# Side-chain edits in a minibinder against a *Sphingobacterium* KTSC domain

A tryptophan on a β-strand marks the binding site of the target, a KTSC domain-containing protein from *Sphingobacterium*. With nearby phenylalanines and a tyrosine, it presents an aromatic surface to a 67-residue minibinder. No experiment underlies the structures or binding outcomes described here; all are predictions.

Target sequence: MMNFNRKFEHTVDGKQILFDVTYDPSTHHFQVLENGQEVGYLLKFDMTQRVWSTEGTVEPALPAEELALLVQKNFGHFV

Starting binder: SLRIRYKVPDPSEGRERVMTLNEMEAALAEVERKLAADPDDRDAWMDRFFLVGGRDHAIEMIRRAAQ

Here is the predicted structure of the unmutated complex.
Amino acid sequence: MMNFNRKFEHTVDGKQILFDVTYDPSTHHFQVLENGQEVGYLLKFDMTQRVWSTEGTVEPALPAEELALLVQKNFGHFV
Amino acid sequence: SLRIRYKVPDPSEGRERVMTLNEMEAALAEVERKLAADPDDRDAWMDRFFLVGGRDHAIEMIRRAAQ
């Protein structure tokens, strides 16, 4: 029912990366896994500075703002 | 123009909504009013995030269909 998970591919520096993104509506964070890795990072909106940021030990393949735009594009669909 | 219907996450209501472009634009105007009144409304910021995505995607598909 409330499964806010999306998988999509995007090319970064000539390499295609599979992004596996899960939105948590209680925290408003996105958990991001790249290329099937077991450990990923969080993408979140900083309410104070009004910017997107990432949190975690895994280095994201894209800057946070660029990643946010990809997530934004891929979370809806036509019916 | 086409009456494209787009399924958009609605975090404030805990569901997805099916919306036309006109409906998404109206919802965005309402969310902008909420944010003007309370810029710390996290639910409204996320509503805006998903609605912007849906609006922009619908506009792109209309343009591609016209080619």
């Amino acid at each position: 029912m409330m499964n806010f998970n999306r998988k999509f591919e995007h090319t970064v520096d000539g390499k295609q990366i599979l992004f596996d993104v899960t939105y948590d509506p209680s925290t408003h964070h996105f958990q991001v896994l790249e290329n099937g890795q077991e450990v990923g990072y969080l993408l979140k909106f900083d309410m104070t500075q009004r910017v997107w940021s990432t949190e975690g030990t895994v280095e994201p393949a894209l800057p946070a703002e660029e990643l946010a735009l990809l997530v934004q594009k891929n979370f809806g669909h036509f019916v | 123009s086409l009456r494209i219907r787009y399924k958009v996450p609605d975090p404030s209501e805990g569901r997805e909504r099916v919306m036309t472009l006109n409906e998404m634009e109206a919802a965005l105007a309402e969310v902008e009013r909420k944010l003007a009144a309370d810029p710390d409304d996290r639910d409204a910021w996320m509503d805006r995030f998903f609605l912007v995505g849906g609006r922009d995607h619908a506009i792109e598909m209309i343009r591609r269909a016209a080619q």

The binder's second helix lays Met46, Phe49 and Phe50 across this surface, which includes target Tyr23, Phe30 and Trp52, while its first strand pairs with the backbone of target His77. Each mutant is compared with the parent sequence, the best design so far.

## Arg42→Ser/Asp43→Gln/Phe49→Thr

Arg42 rests on target His28 and Met47, Asp43 hydrogen-bonds to that histidine, and Phe49 contacts target Phe30, Trp52, Ala68, Val71 and Gln72. Once these edits are made, the binder is predicted to grip far more loosely. Thr49 retains only target Trp52 and Gln72, while Ser42 takes over the histidine bond. Losing the ring probably costs most, although that edit is not isolated.

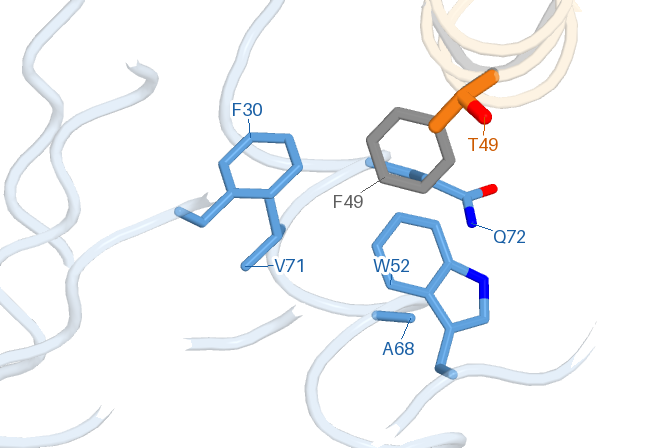
Phe49→Thr, with the old side chain gray, the new one orange, and target Phe30, Trp52 and Gln72 among the blue residues. Here and below, any dashes link polar atoms that lie close in one sampled model; only those that persist from model to model count as bonds in the text.

## Ile4→Thr/Met24→Ile/Trp45→Tyr

Ile4 touches target Phe78, Met24 has no stable partner, and Trp45 lies against target Phe45, Met47 and Arg50. The computed effect is to strengthen binding, and this mutant becomes the parent sequence. Tyr45 keeps target Phe45 and Met47, Thr4 and Ile24 make no lasting contact, and binder His57 gains target His77. These contacts do not explain the improvement.

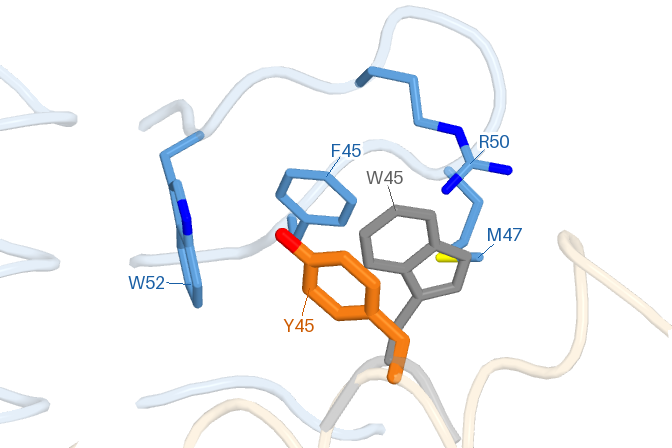
Trp45→Tyr beside target Phe45, Met47, Arg50 and Trp52.

## Pro9→Val/Thr20→Asn/Arg42→Glu

Pro9 grazes target Met2, Thr20 is unengaged, and Arg42 supplements its packing with a hydrogen bond to the backbone of target Phe45. With these edits in the sequence, predicted affinity is essentially unchanged. Val9 reaches target Phe4 and Tyr23. Glu42 keeps the packing without the bond, suggesting that positive charge is dispensable here.

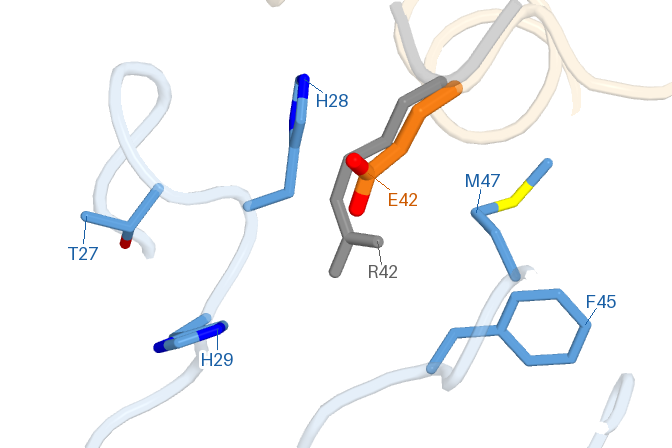
Arg42→Glu near target His28, Phe45 and Met47.

## Arg5→Glu/Tyr6→His

Arg5 has no steady contact in the parent sequence, whereas Tyr6 leans on target Phe78. The model suggests that these edits leave affinity about where it was. The binder shifts and neither new residue engages the target, so the aromatic contact appears expendable.

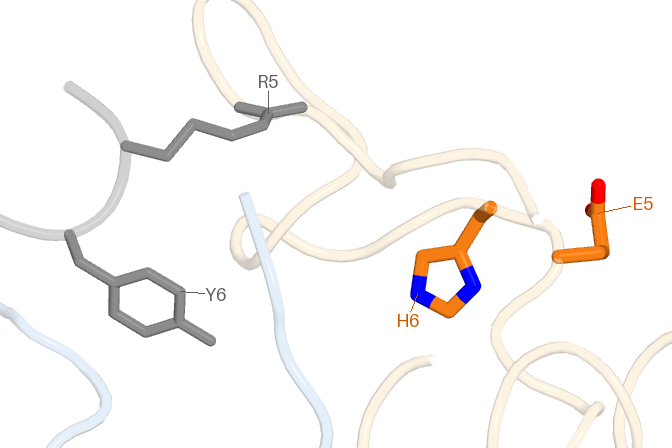
Arg5→Glu/Tyr6→His, with the old binder laid onto the new pose.

## Glu16→Ser/Arg17→Asp/Gly53→Ser

Glu16 touches target Met2, Arg17 lacks a target partner, and helical Gly53 brushes target Gln72 and Gly76. Under these edits, modelled affinity moves sharply downward. Ser16 loses its contact. Ser53 hydrogen-bonds to the backbones of target Gln72 and Gly76, but the binder shifts, parting Phe49 from target Val71 and Val52 from target Gln72. Even a small side chain may wedge the helix away.

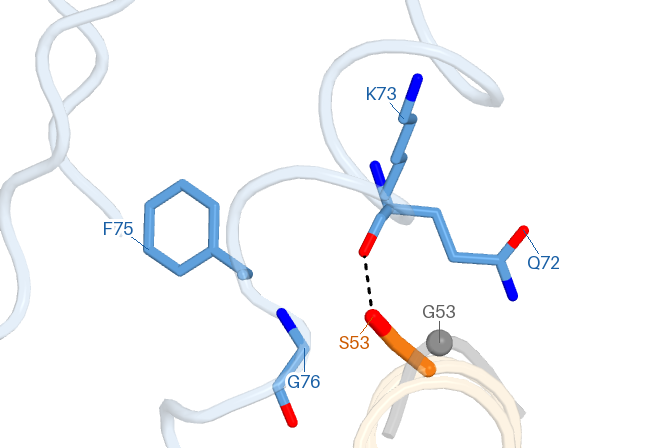
Gly53→Ser against target Gln72, Lys73, Phe75 and Gly76.

## Arg17→Asn/Gly53→Thr

These edits replace the unengaged Arg17 and the glycine that skims target Gln72 and Gly76. Once they are made, the binder is expected to hold the target far more loosely. No reliable pose emerges, so contacts cannot be assigned, though crowding by the branched threonine is plausible.

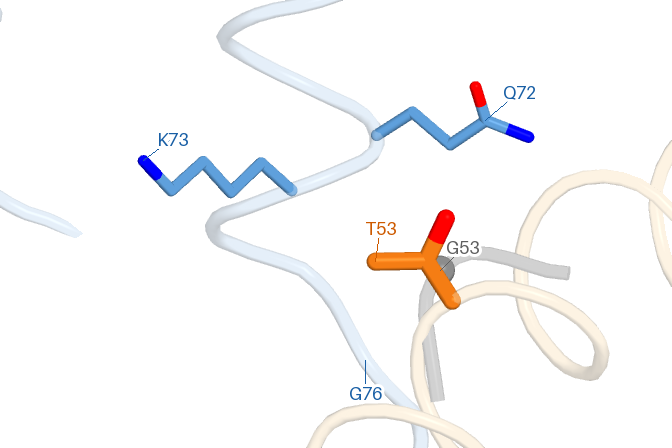
Gly53→Thr near target Gln72, Lys73 and Gly76.

## Arg5→Leu/Glu16→Ile/Pro39→Glu

Arg5 is unengaged, Glu16 meets target Met2, and the backbone of Pro39 hydrogen-bonds to target Arg50. The predicted effect is to leave binding much as it is. Ile16 adds target Phe78, and Glu39 preserves the hydrogen bond, which as a backbone interaction need not depend on the side chain.

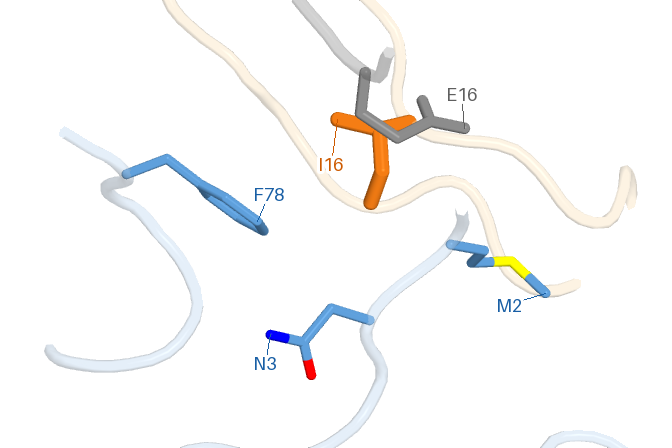
Glu16→Ile near target Met2, Asn3 and Phe78, with the old binder superposed on the new pose.

## Pro9→Val/Ile24→Met/Tyr45→Trp

Pro9 skims target Met2, Ile24 lies off the interface, and Tyr45 covers target Phe45 and Met47. With these edits in place, computed affinity is about the same. Val9 again meets target Phe4 and Tyr23, and Trp45 regains target Arg50. Either aromatic seems adequate at position 45, so the earlier gain cannot simply be credited to tyrosine.

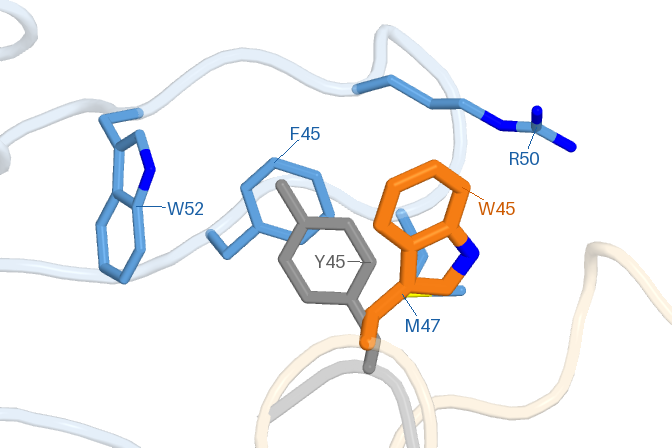
Tyr45→Trp beside target Phe45, Met47 and Arg50.

## Arg17→Gly/Val18→Asn/His57→Gln

Of these residues only His57 has a steady partner, target His77. The model suggests that affinity stays roughly where it was. In a shifted pose, Gln57 hydrogen-bonds to that histidine and Asn18 touches target His77 and Val79. Arg17 appears replaceable, which points to position 53 in the earlier losses involving both.

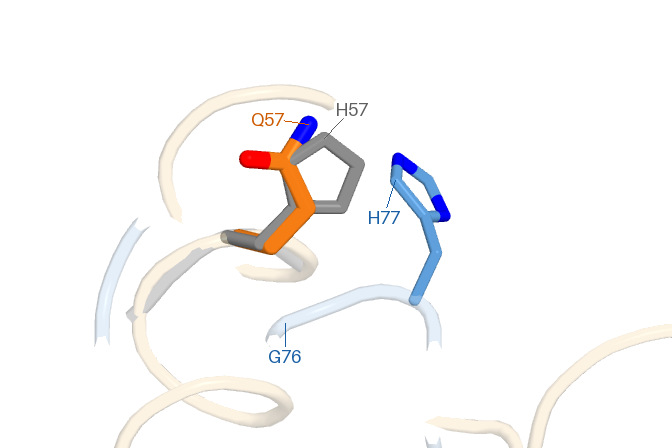
His57→Gln beside target Gly76 and His77.

## Pro9→Phe/Arg17→Lys/Gly53→Leu

Pro9 lightly touches target Met2, Gly53 grazes target Gln72 and Gly76, and Arg17 is unengaged. Under these edits, predicted affinity falls steeply. Phe9 finds target Tyr23 and Phe75, and Leu53 meets target Gln72, but binder Phe49, Phe50 and Val52 all lose packing. Bulk at position 53 again seems to unseat the helix.

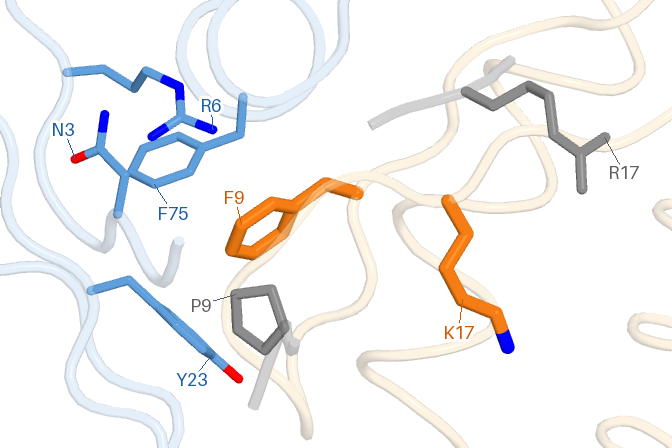
Pro9→Phe/Arg17→Lys with target Asn3, Arg6, Tyr23 and Phe75, the old binder overlaid on the new pose.

## Arg5→Asp/Phe50→Gln

Arg5 has no stable partner, while Phe50 nestles among target Tyr23, Phe30 and Phe75. Once both edits are made, the modelled grip is far looser. Gln50 scarcely reaches those rings, and Asp5 brushes target Phe78. Since position 5 has tolerated an acidic residue, the likelier cause is a polar amide in an aromatic pocket.

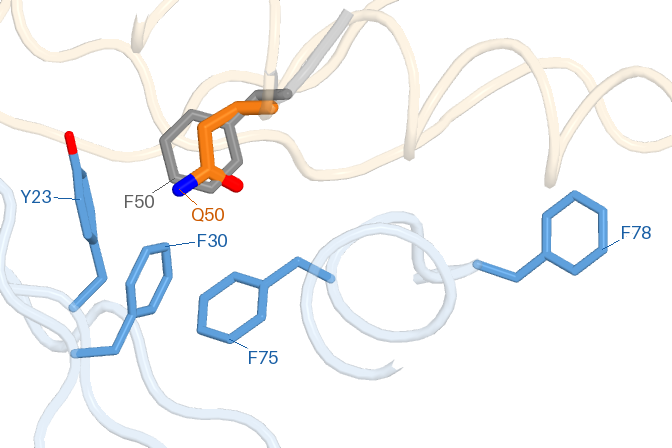
Phe50→Gln among target Tyr23, Phe30 and Phe75.

## Arg5→Tyr/Asp40→Met/Tyr45→Trp

Arg5 is unengaged, Asp40 forms a salt bridge with target Arg50, and Tyr45 rests on target Phe45 and Met47. The edits are predicted to leave binding largely as it is. Met40 trades the bridge for target Met47, Pro39 loses its hydrogen bond, and Trp45 reaches target Arg50. New packing may offset the lost polar interactions.

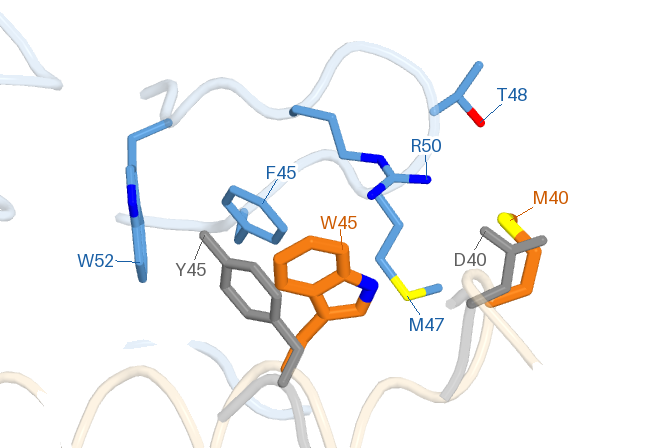
Asp40→Met/Tyr45→Trp near target Phe45, Met47 and Arg50.

## Tyr45→Asn/Phe50→Val/Leu51→Ile

Tyr45 contacts target Phe45 and Met47, Phe50 fills its aromatic pocket, and Leu51 has no target partner. With these edits in the sequence, expected affinity is much lower. Asn45 keeps only target Met47, and Val50 makes no steady contact. Valine is hydrophobic but probably too short, although losing either ring could contribute.

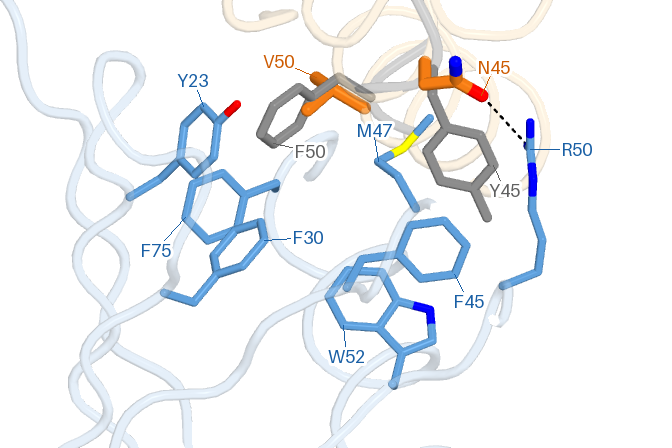
Tyr45→Asn/Phe50→Val with target Tyr23, Phe30, Phe45, Met47 and Phe75.

## Glu16→Trp/Thr20→Asn

Glu16, on the second strand, touches target Met2, while loop residue Thr20 is unengaged. The model suggests that these edits leave affinity higher than before, and the mutant becomes the parent sequence. Trp16 lies against target Phe4, Arg6 and His77, and binder Pro11 and Val18 gain contacts. An indole suits such aromatic and cationic neighbours and is the likelier contributor, since Asn20 stays off the interface, but it is not tested alone.

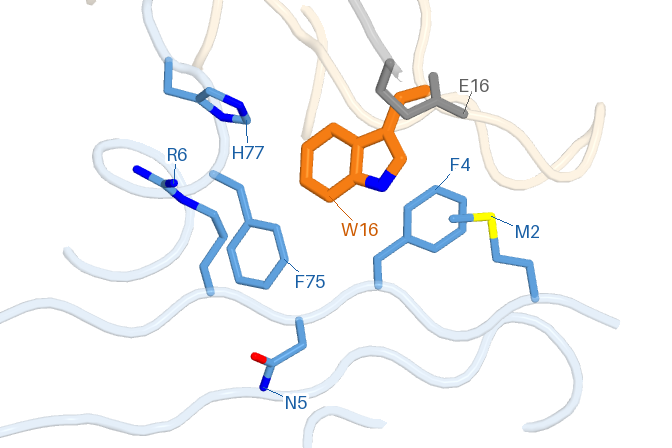
Glu16→Trp among target Phe4, Arg6 and His77, with the old binder laid onto the new pose.

## Arg5→Phe/Arg15→Leu/Asp43→Ser

Arg5 now pairs through its backbone with target Val79, Arg15 grazes target Met2 and Phe4, and Asp43 hydrogen-bonds to target His28. Under these edits, computed affinity moves downward. Phe5 preserves the pairing, but Ser43 hardly reaches the histidine, and Pro11 loses target Phe4 and Pro25. Either loss could account for the decline.

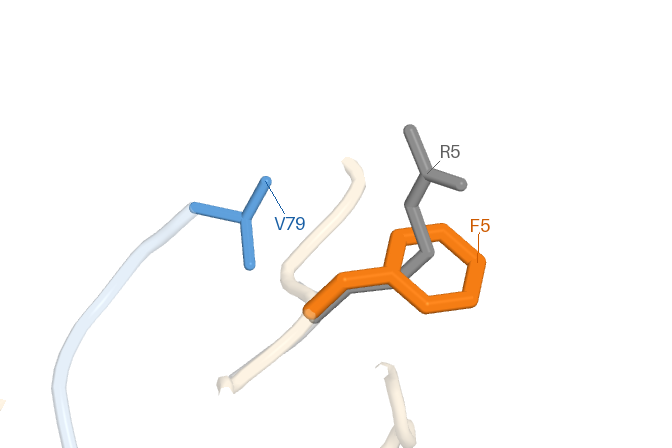
Arg5→Phe beside target Val79.

## Arg42→Asp/Phe50→Ala

Arg42 engages target His28, Phe45 and Met47, and Phe50 sits against target Tyr23, Phe30 and Phe75. Once these edits are made, the predicted hold is far weaker. The pose is too uncertain to interpret. Because glutamate is tolerated at position 42 in an earlier mutant, emptying the aromatic pocket is the more probable cause.

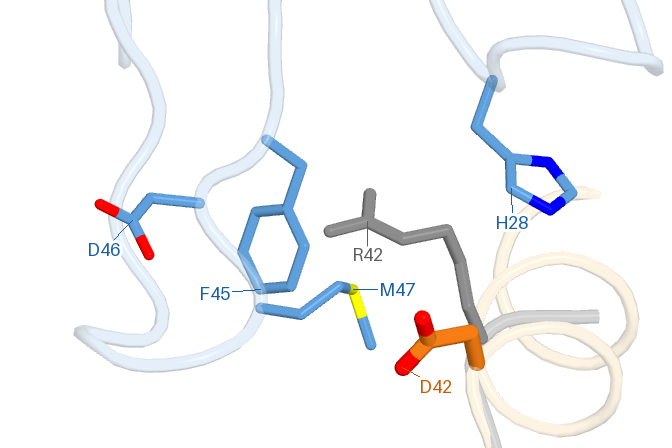
Arg42→Asp near target His28, Phe45, Asp46 and Met47.

## The resulting design and the target's preferences

The best design carries Ile4→Thr/Met24→Ile/Trp45→Tyr together with Glu16→Trp/Thr20→Asn. It is predicted to bind far better than the starting binder, with a confidently modelled interface.

Final binder: SLRTRYKVPDPSEGRWRVMNLNEIEAALAEVERKLAADPDDRDAYMDRFFLVGGRDHAIEMIRRAAQ

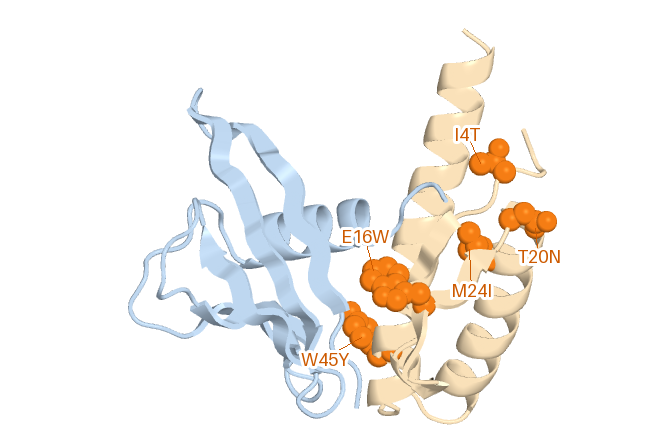
The final complex, with the target pale blue, the binder pale orange and side chains that differ from the start as orange spheres.

The predictions favor a closely seated helix with large aromatic side chains: Phe49 against target Phe30 and Trp52, and Phe50 among target Tyr23, Phe30 and Phe75. Binder Met46 shares this surface but is never varied. They also favor glycine at binder position 53, tyrosine or tryptophan at 45, probably aspartate at 43 to bond with target His28, and tryptophan at 16 to cover target Phe4, Arg6 and His77.

Binder positions 5, 9, 17 and 39 appear more permissive. The changes to avoid are smaller or polar residues at 49 and 50 and added bulk at 53. Although each comes with other edits, every mutant containing one is predicted to bind far more weakly, even when it gains hydrogen bonds.